# Design review: a two-helix minibinder against a DUF6702 family protein

Target, a DUF6702 family protein from *Reichenbachiella* sp. (possibly one domain of it): MNLKVLFVLIGCIWGQHALGHELNFGLFDLYEKENLFYMEIRLDKVNTLKAIGIDDYSQNIQSLQCELTEYLNENIELQINKMKTWLKYTEISSTEEVVVILAKVIVPHQPVSEIQIRNTILLSEVDTQTNIIKTYFHERNRSFRLNADRTSTLIKY

Starting binder, a 75-residue minibinder: NDDDDDSDDLQFLILLIKLLKVIIKLKNSGVTDKDSKEYIKYRNEIKMYASALYVQRNGGDVDDDDEFDFEFLLN

This is the structural model for those sequences.
């Protein structure tokens, strides 16, 4: 298939199917920087606003910080080295389609030996939601797939 | 092929179109400062779409060490 045909096909599909289509994925990056643990969270904007009861999609996401952080706290449980963590949300922003949240993971900083996470984000809104957990520890990049059939995982190093 | 998974093929194509669109927007914007707010907005969308595409193509639950290098797309 040549480039002209590919371009036309992409244009037709984009004009008919891509506009306004919500994503069934969430991305949760866990990493360490300067002896602190962080989680970067990326969620579909429309589905997230629906989950917190907001129907005005032009609303400034920062004005919804309380609702969003309450939702996140209800749906994410994280332990590092069998120690419970507390997520302190420091930055909340959005693009056209994605809500971006940065959290500090409050727990004593030690070399990671295991991570236990339970994640139910957007599972009640989207039956096919897949929450991708990415970990960046010990110079290893690992990915784990959570959904309605499996809401938690134990990651060992 | 099963009737229940037709949406997976459509979702893959939608993700690919969204990824290409945002890459083109970044190239057309002329933004090269990786610490700028504009670059970071594009990077967040690219990372989301590229990660979702990687998981979609690998099927079920995958525990591997490989990461799709979406940073190549930003250069």
């Amino acid at each position: 298939m040549n480039l002209k045909v590919l371009f036309v096909l992409i244009g037709c599909i984009w004009g008919q199917h891509a506009l306004g289509h919500e994503l069934n994925f969430g991305l949760f990056d866990l990493y360490e920087k300067e002896n602190l643990f962080y989680m970067e969270i990326r969620l579909d904007k429309v589905n997230t606003l629906k989950a917190i009861g907001i129907d005005d999609y032009s609303q400034n996401i920062q004005s919804l910080q309380c609702e969003l952080t309450e939702y996140l706290n209800e749906n994410i449980e994280l332990q590092i080295n069998k120690m419970k963590t507390w997520l302190k949300y420091t930055e909340i922003s959005s693009t056209e389609e994605v809500v971006v949240i940065l959290a500090k993971v409050i727990v004593p900083h030690q070399p990671v030996s295991e991570i236990q996470i339970r994640n139910t984000i957007l599972l009640s809104e989207v039956d096919t939601q897949t929450n991708i957990i990415k970990t960046y520890f010990h110079e290893r990049n690992r990915s784990f797939r959570l959904n309605a059939d499996r809401t938690s995982t134990l990651i060992k190093y | 092929n099963d009737d229940d998974d037709d949406s997976d093929d459509l979702q893959f194509l939608i993700l690919l179109i969204k990824l290409l669109k945002v890459i083109i927007k970044l190239k057309n914007s002329g933004v090269t400062d990786k610490d700028s707010k504009e670059y970071i907005k594009y990077r967040n969308e690219i990372k989301m779409y590229a990660s979702a595409l990687y998981v979609q193509r690998n099927g079920g639950d995958v525990d591997d060490d490989d990461e799709f290098d979406f940073e190549f797309l930003l250069n």

Every structure and outcome here is computed rather than measured, so experiments could show something different.

## Helix 2 and the loop after it

The first candidate puts lysine in place of Glu45, in the binder's helix 2. The incumbent, here the starting design, uses Glu45 to hydrogen-bond to the target's Thr95, side chain to side chain, and to the backbone of the target's Glu96. The model says this substitution weakens the interface with the target, so Glu45 stays. Lys45 forms a salt bridge with the target's Glu97, but both of the old hydrogen bonds are gone, and the binder's Lys18 loses its own salt bridge with Glu97. Probably the new charge pair does not repay what is given up.

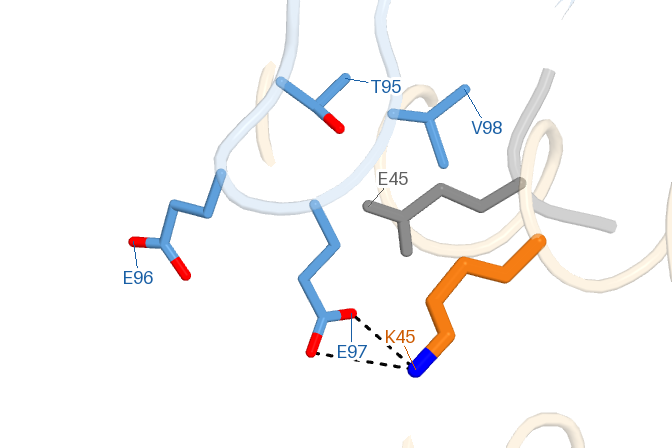
Lysine in place of Glu45, with the old side chain in gray, the new one in orange and the target's Thr95, Glu96, Glu97 and Val98 in blue. Dashes in these pictures mark polar contacts in a single prediction; the text follows the consensus of the predictions, so the two can differ.

The next candidate has tryptophan in place of Ala52, further along helix 2. Ala52 is a small side chain resting against the target's Phe25. As a variant of the incumbent, the tryptophan design is predicted to be a weaker binder of the target, and it is set aside. Trp52 still meets Phe25, but neighbors lose contacts: Asn44 with the target's Val100, Met48 with Leu23 and Val55 with Arg145. A likely reason is size, with the large ring crowding the helix around it.

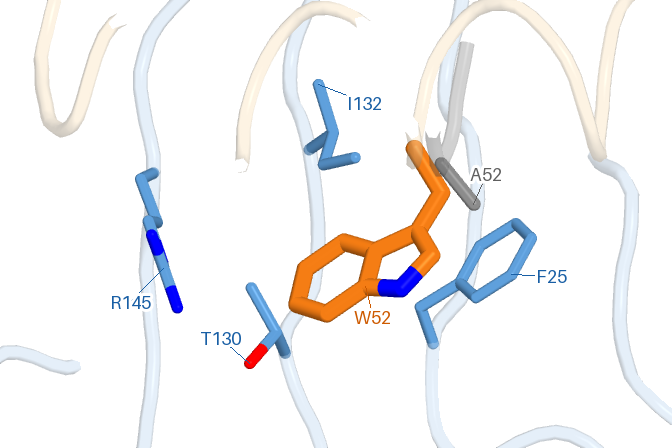
Tryptophan in place of Ala52, near the target's Phe25, Thr130, Ile132 and Arg145.

Two substitutions come together next: asparagine in place of Tyr49, in helix 2, and glutamine in place of Asp61, in the loop that follows. Tyr49 lies against the target's Leu23 and hydrogen-bonds to Glu97. Asp61 hydrogen-bonds to the backbone of the target's Arg145 and forms a salt bridge with Arg150. Applied to this binder, the pair is predicted to yield a much looser binder of the target, and the incumbent stands. Neither new side chain can be placed reliably, so there are no new contacts to read. Losing an aromatic ring and a negative charge may both matter, but the pair cannot say which matters more.

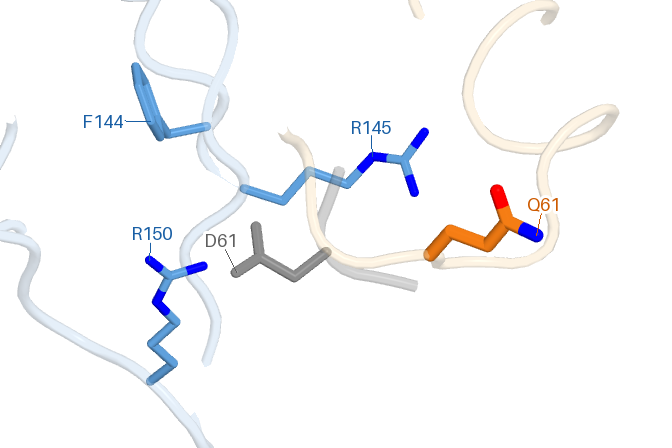
Glutamine in place of Asp61, with the target's Phe144, Arg145 and Arg150.

## The acidic loop and the face of helix 1

This candidate combines glycine in place of Lys21, in helix 1, with serine in place of Asp65, in the acidic loop. Lys21 has no lasting contact with the target, and Asp65 only grazes Arg140 and Asn141. Under these substitutions, predicted binding to the target is roughly unaffected, and neither is carried forward. Ser65 hydrogen-bonds to the backbone of the target's Asn141 through both its side chain and its own backbone, while the binder's Lys25 loses its salt bridge with Glu96. The gain and the loss may offset each other.

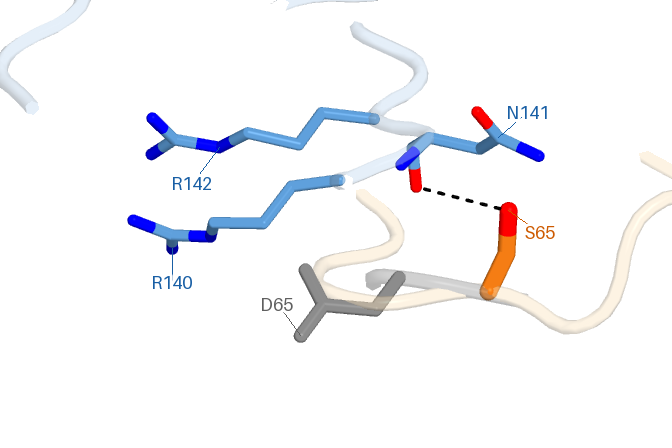
Serine in place of Asp65, beside the target's Arg140, Asn141 and Arg142.

Glutamate in place of Gln11 comes next, near the start of helix 1. Gln11 lies against the target's Phe25. For this substitution, the model expects binding to hold at about the same level, and Gln11 stays. Glu11 keeps the Phe25 contact and adds a hydrogen bond to the target's His21. The two side chains are close in size, which may be why so little changes.

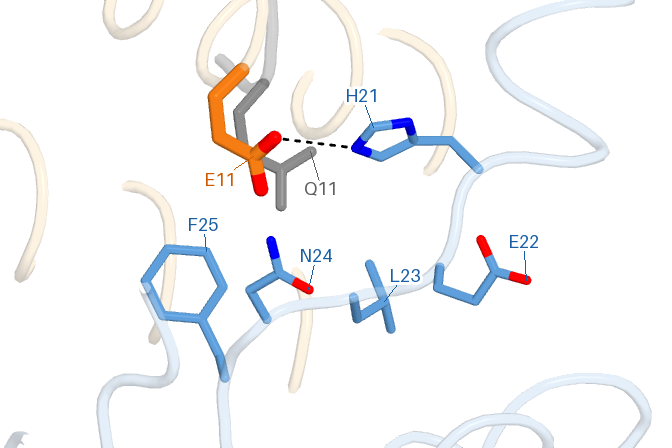
Glutamate in place of Gln11, with the target's His21, Glu22, Leu23, Asn24 and Phe25.

Back in the acidic loop, another candidate has glutamine in place of Asp64. The aspartate has only glancing contact with the target's Asn141 and Arg142. The model says the substitution leaves the interface with the target essentially intact, and the incumbent is unchanged. Gln64 keeps a slight touch on Asn141 and loses the one on Arg142. A side chain that does so little at the interface probably has little to lose.

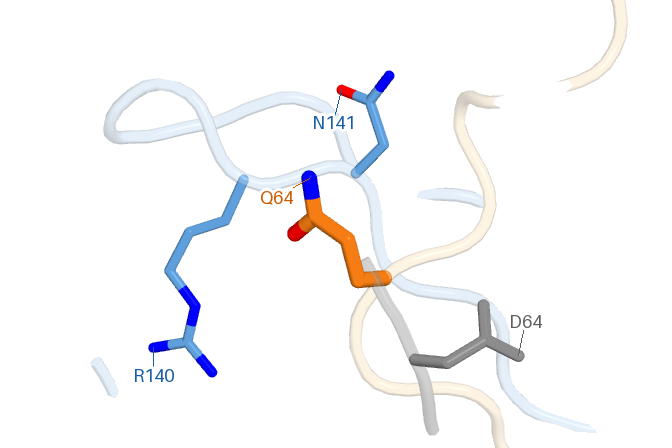
Glutamine in place of Asp64, with the old binder laid onto the new pose, near the target's Arg140 and Asn141.

## Both helices around Thr95 and Phe25

Here serine replaces two acidic residues at once, Glu45 in helix 2 and Asp61 in the loop. In the incumbent, Glu45 hydrogen-bonds to the target's Thr95 and to the backbone of Glu96, while Asp61 holds the backbone of Arg145 and pairs with the charge of Arg150. As a variant of the incumbent, the double-serine design is predicted to be a far weaker binder of the target, and both acids stay. Each serine keeps only a faint contact, one with Thr95 and the other with Arg145. Serine is short and uncharged, which may explain the loss, though the two positions cannot be separated here.

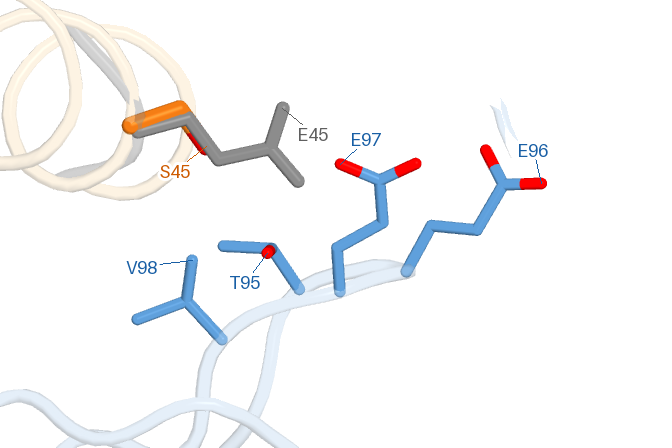
Serine in place of Glu45, with the target's Thr95, Glu96, Glu97 and Val98.

Position 52 returns with proline in place of Ala52, which touches the target's Phe25. Applied to this binder, the substitution is predicted to yield a binder of the target roughly equivalent to the incumbent, so alanine remains. Pro52 keeps Phe25 and also reaches the target's Ile132. Proline fits poorly within a helix, and that may cancel the value of the added nonpolar contact.

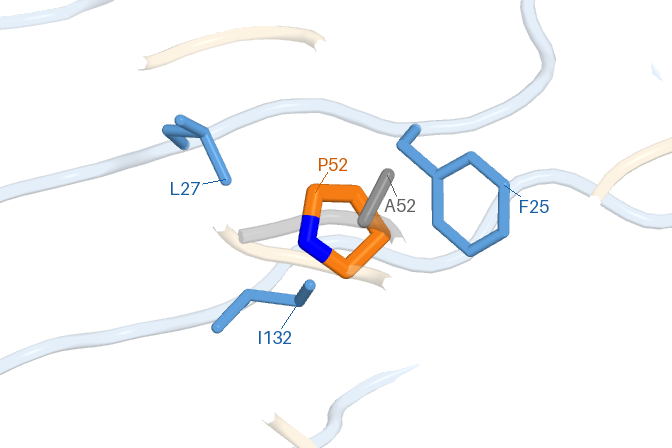
Proline in place of Ala52, with the target's Phe25, Leu27 and Ile132.

On helix 1, the next candidate has tyrosine in place of Leu15, whose side chain lies against the target's Phe25. Under this substitution, binding to the target is predicted to be about the same, and Leu15 is kept. Tyr15 shifts to the target's Leu23 and hydrogen-bonds to the backbone of Asn24, while the binder's Met48 and Val55 take up contact with Phe25. Tyrosine still offers a broad nonpolar surface, which probably helps it stand in for leucine.

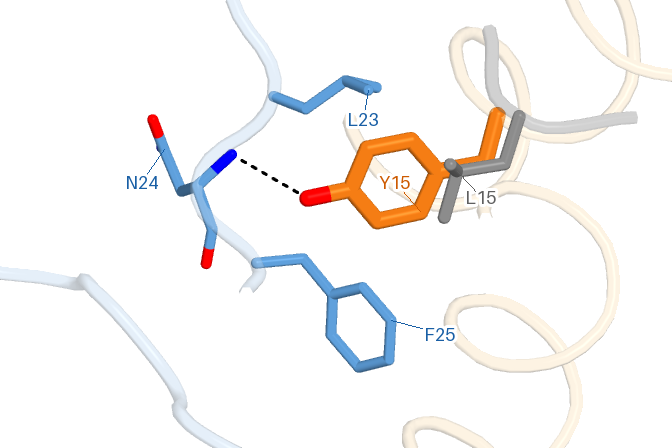
Tyrosine in place of Leu15, with the target's Leu23, Asn24 and Phe25.

A further pair joins arginine in place of Lys21, in helix 1, to aspartate in place of Glu45, in helix 2. Lys21 has no lasting contact with the target. Glu45 hydrogen-bonds to Thr95 and to the backbone of Glu96. For this pair, the model expects binding to hold, near enough, and neither substitution is adopted. Arg21 rests against the target's Leu19. Asp45 keeps the Thr95 hydrogen bond but loses the one to Glu96. Retaining the acidic group at position 45 may be what limits the change.

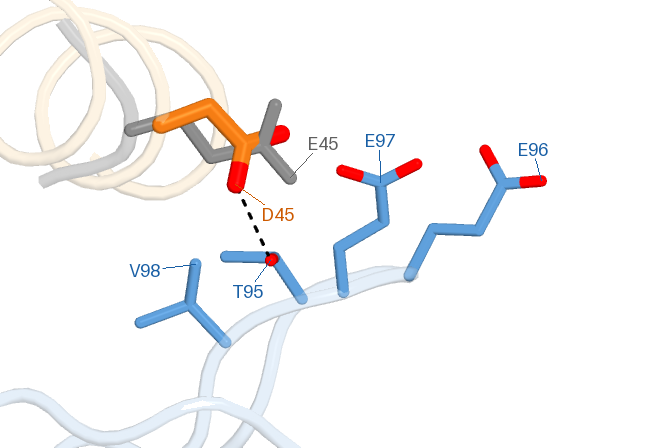
Aspartate in place of Glu45, with the target's Thr95, Glu96, Glu97 and Val98.

## Thr95, Trp14 and the Phe25–Ile132 patch

Phenylalanine in place of Glu45 tests the same helix 2 position with an aromatic ring. The glutamate it replaces makes the hydrogen bonds to the target's Thr95 and the Glu96 backbone. The model says this substitution severely weakens the interface with the target, so the glutamate stays. Phe45 has no dependable placement, and its contacts cannot be described. Its side chain cannot form the hydrogen bonds that glutamate makes, a likely part of the cost.

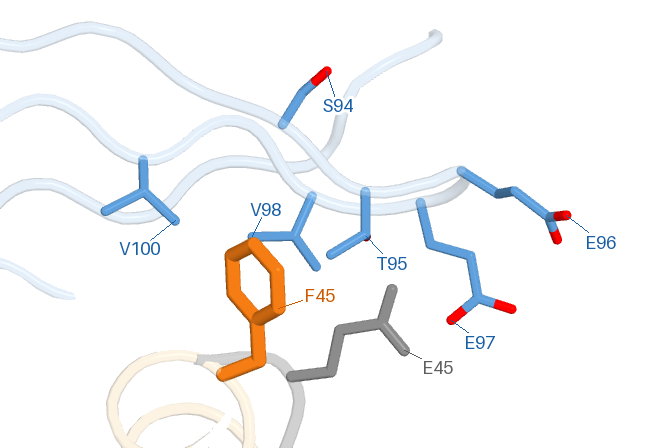
Phenylalanine in place of Glu45, with the target's Ser94, Thr95, Glu96, Glu97, Val98 and Val100.

In helix 1, methionine in place of Leu13 alters a residue with no lasting contact with the target. As a variant of the incumbent, the methionine design is predicted to be about as effective a binder of the target, and Leu13 stays. Met13 now lies against the target's Trp14. Both side chains are nonpolar and similar in size, so a small effect is unsurprising.

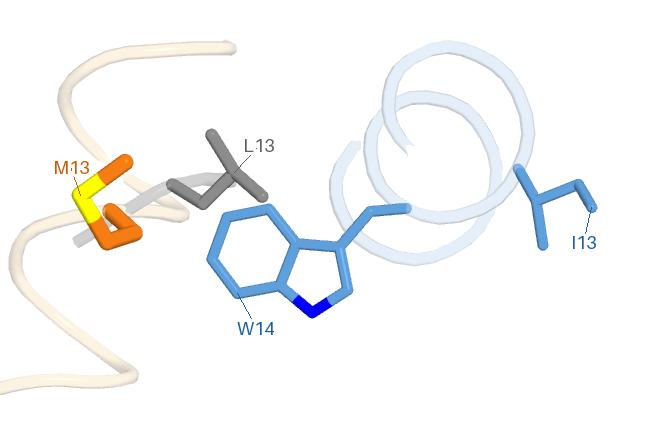
Methionine in place of Leu13, with the target's Ile13 and Trp14.

Next is isoleucine in place of Ala52, the helix 2 residue resting against the target's Phe25. Applied to this binder, the substitution is predicted to yield a tighter binder of the target, and Ile52 is carried forward in a new incumbent. Ile52 touches both Phe25 and Ile132. Elsewhere, Gln11 gains a hydrogen bond to the backbone of the target's Asn24, while Ser51 loses one to Lys134. Isoleucine probably adds nonpolar contact without tryptophan's bulk or proline's poor fit in a helix.

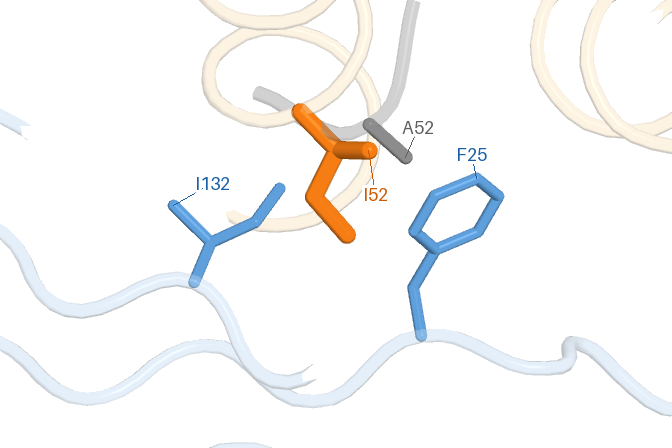
Isoleucine in place of Ala52, with the target's Phe25 and Ile132.

## Helix 1 at Phe25 and helix 2 at Arg42

With Ile52 in place, a candidate introduces glutamate in place of Leu15, in helix 1. Leu15 now lies against both Leu23 and Phe25 of the target. Under this substitution, binding to the target is predicted to be far worse, and Leu15 remains. Glu15 cannot be placed with any certainty. A charged side chain is poorly suited to two nonpolar neighbors, the likeliest reason for the drop.

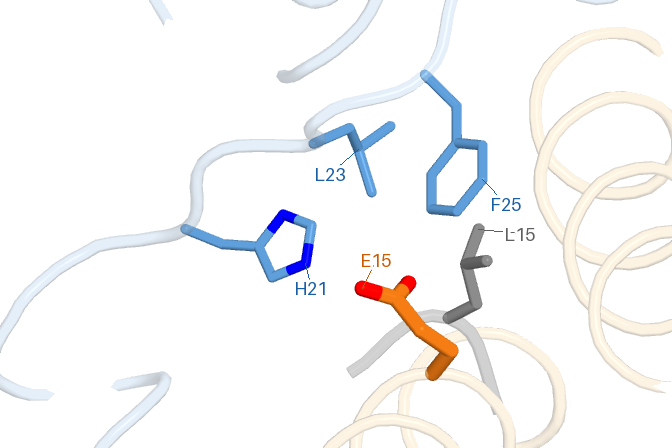
Glutamate in place of Leu15, with the target's His21, Leu23 and Phe25.

Leucine in place of Asn44 follows, in helix 2. Asn44 hydrogen-bonds to the target's Arg42 and rests against Val100. For this substitution, the model expects binding to fall, and Asn44 is retained. Leu44 keeps the Val100 contact, but the hydrogen bond to Arg42 disappears, as does the one between the binder's Tyr49 and Glu97. Leucine's side chain cannot hydrogen-bond, which probably accounts for some of the loss.

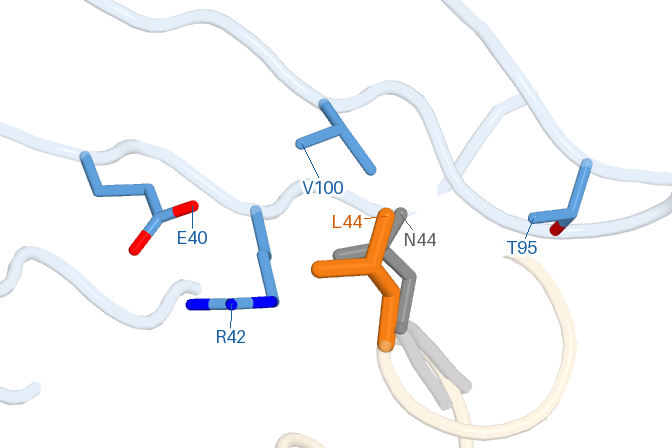
Leucine in place of Asn44, with the target's Glu40, Arg42, Thr95 and Val100.

The next pair is arginine in place of Gln11, on helix 1, and asparagine in place of Asp66, in the acidic loop. In the incumbent, Gln11 hydrogen-bonds to the backbone of the target's Glu22 and Asn24 and lies against Leu23, Asn24 and Phe25. Asp66 has only slight contact with Asn141. The model says this pair greatly weakens the interface with the target, so both original residues stay. Arg11 gives up all of those contacts for a faint touch on Thr128, and Asn66 makes no lasting contact. The lost contacts at position 11 may contribute, but the two changes are not separated.

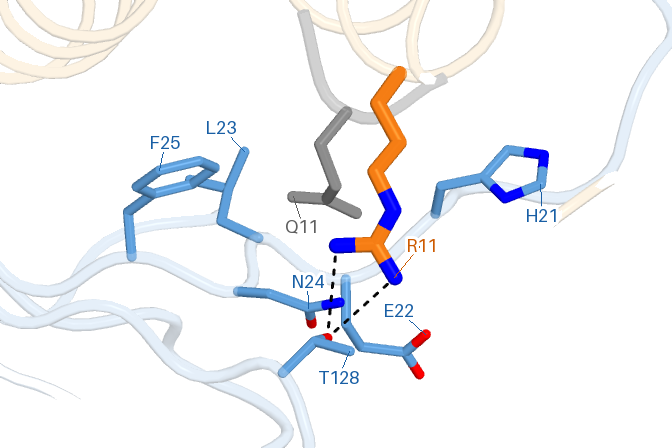
Arginine in place of Gln11, with the target's His21, Glu22, Leu23, Asn24, Phe25 and Thr128.

Two helix 2 lysines change together in the following candidate: alanine in place of Lys41 and tyrosine in place of Lys47. Lys41 lies against the target's Thr95. Lys47 forms salt bridges with Asp29 and Glu40 but sits close to the like charge of Arg42. As a variant of the incumbent, this design is predicted to be a stronger binder of the target, and both substitutions are carried forward. Ala41 keeps the Thr95 contact. Tyr47 hydrogen-bonds to Asp29 and Lys134 and lies against Leu27, Asp29 and Arg42. Removing the like charge near Arg42 may help, though the pair does not show how much each change contributes.

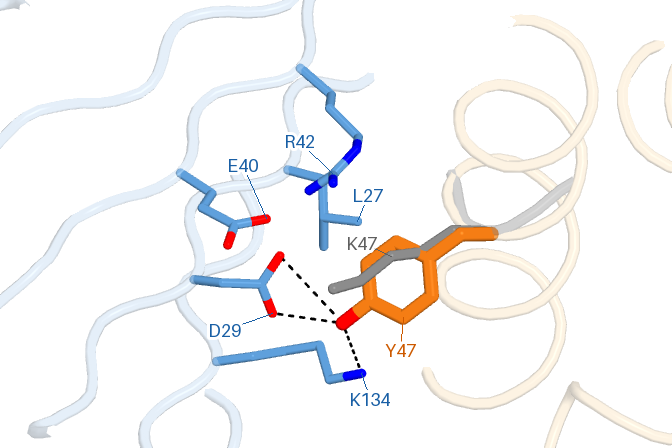
Tyrosine in place of Lys47, with the target's Leu27, Asp29, Glu40, Arg42 and Lys134.

## The approach to helix 1 and the center of helix 2

Another candidate has histidine in place of Ser7, in the loop before helix 1, and phenylalanine in place of Leu26, toward the far end of that helix. Neither original residue has a lasting contact with the target. Applied to this binder, the pair is predicted to yield a binder of the target much like the incumbent, and neither change is kept. His7 hydrogen-bonds to the target's Thr128 and lies against it. Phe26 makes no lasting contact, and Ile52 loses its contact with Ile132. That loss may offset the gain at Thr128.

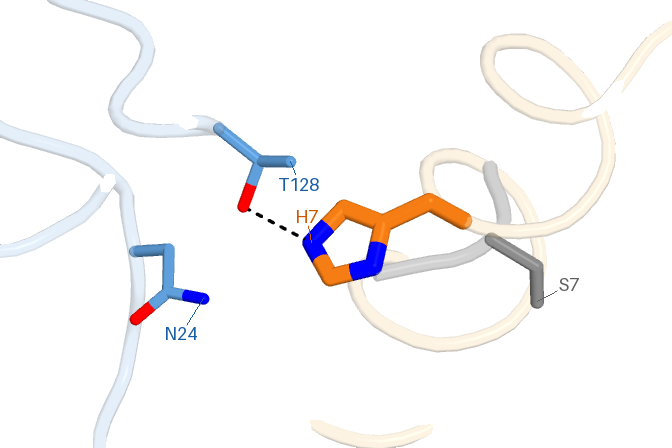
Histidine in place of Ser7, with the target's Asn24 and Thr128.

Leucine in place of Met48 changes the center of helix 2, where the methionine lies against Leu27, Arg42, Leu43 and Val98 of the target. Under this substitution, binding to the target is predicted to be worse, and Met48 stays. Leu48 gains Leu23 and loses Leu43, keeping the other three. Small losses appear nearby, including Ala41's contact with Thr95, but the contacts do not clearly explain the result.

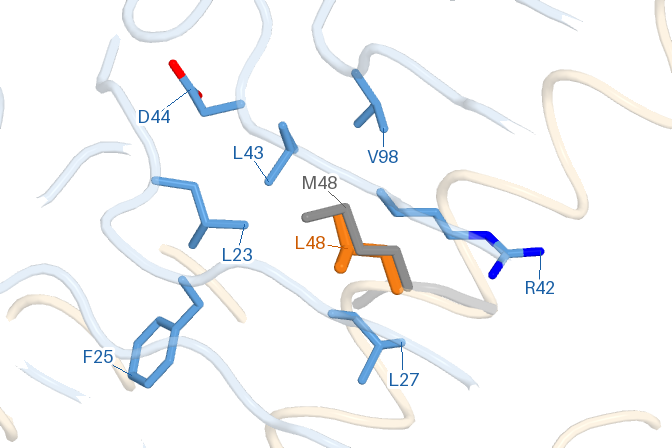
Leucine in place of Met48, with the target's Leu23, Phe25, Leu27, Arg42, Leu43, Asp44 and Val98.

The overall best is therefore the incumbent carrying Ile52, Ala41 and Tyr47, predicted to bind far better than the starting design.

Final binder: NDDDDDSDDLQFLILLIKLLKVIIKLKNSGVTDKDSKEYIAYRNEIYMYASILYVQRNGGDVDDDDEFDFEFLLN

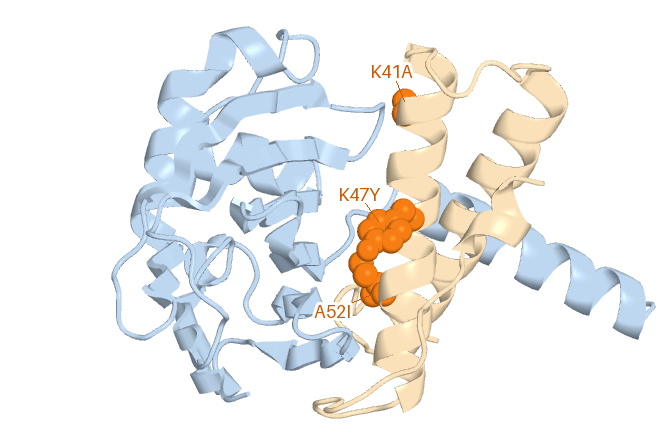
The whole final complex, with the target in pale blue, the binder in pale orange and the side chains that differ from the start as orange spheres.

## What this target wants from a binder

The predictions favor a nonpolar contact with the target's Phe25 and Ile132, sized with care. At position 52, isoleucine is preferred to alanine, proline gains nothing overall, and tryptophan is worse. At position 15, leucine or tyrosine is tolerated beside Leu23 and Phe25, while glutamate is strongly disfavored. Met48 is best left alone, since even leucine is predicted to cost binding.

Near Thr95, the predictions favor a short acidic side chain that can hydrogen-bond. Glutamate serves at position 45, and aspartate appears to substitute for it, though it was tried only alongside a change at Lys21. Lysine and phenylalanine are both disfavored there. Serine also fares badly, but only in company with the loss of Asp61. At position 44, asparagine's hydrogen bond to Arg42 looks worth more than leucine's nonpolar surface.

Around Asp29, Arg42 and Lys134, tyrosine at position 47 with alanine at position 41 is preferred to two lysines, with the credit still shared. Gln11 can become glutamate at little predicted cost. Arginine there is best avoided, with some doubt, because Asp66 changed at the same time.

In the loop, Asp61 deserves to stay for its contacts with Arg145 and Arg150. Both candidates that lose it are predicted to be far worse, though each also changes helix 2. Tyr49 merits the same caution. Asp64 tolerates glutamine, and Asp65 appears to tolerate serine, so those positions offer more freedom. Asp63 forms salt bridges with Arg140 and Arg142 in the final model, but it has not been varied, and its importance remains an open question.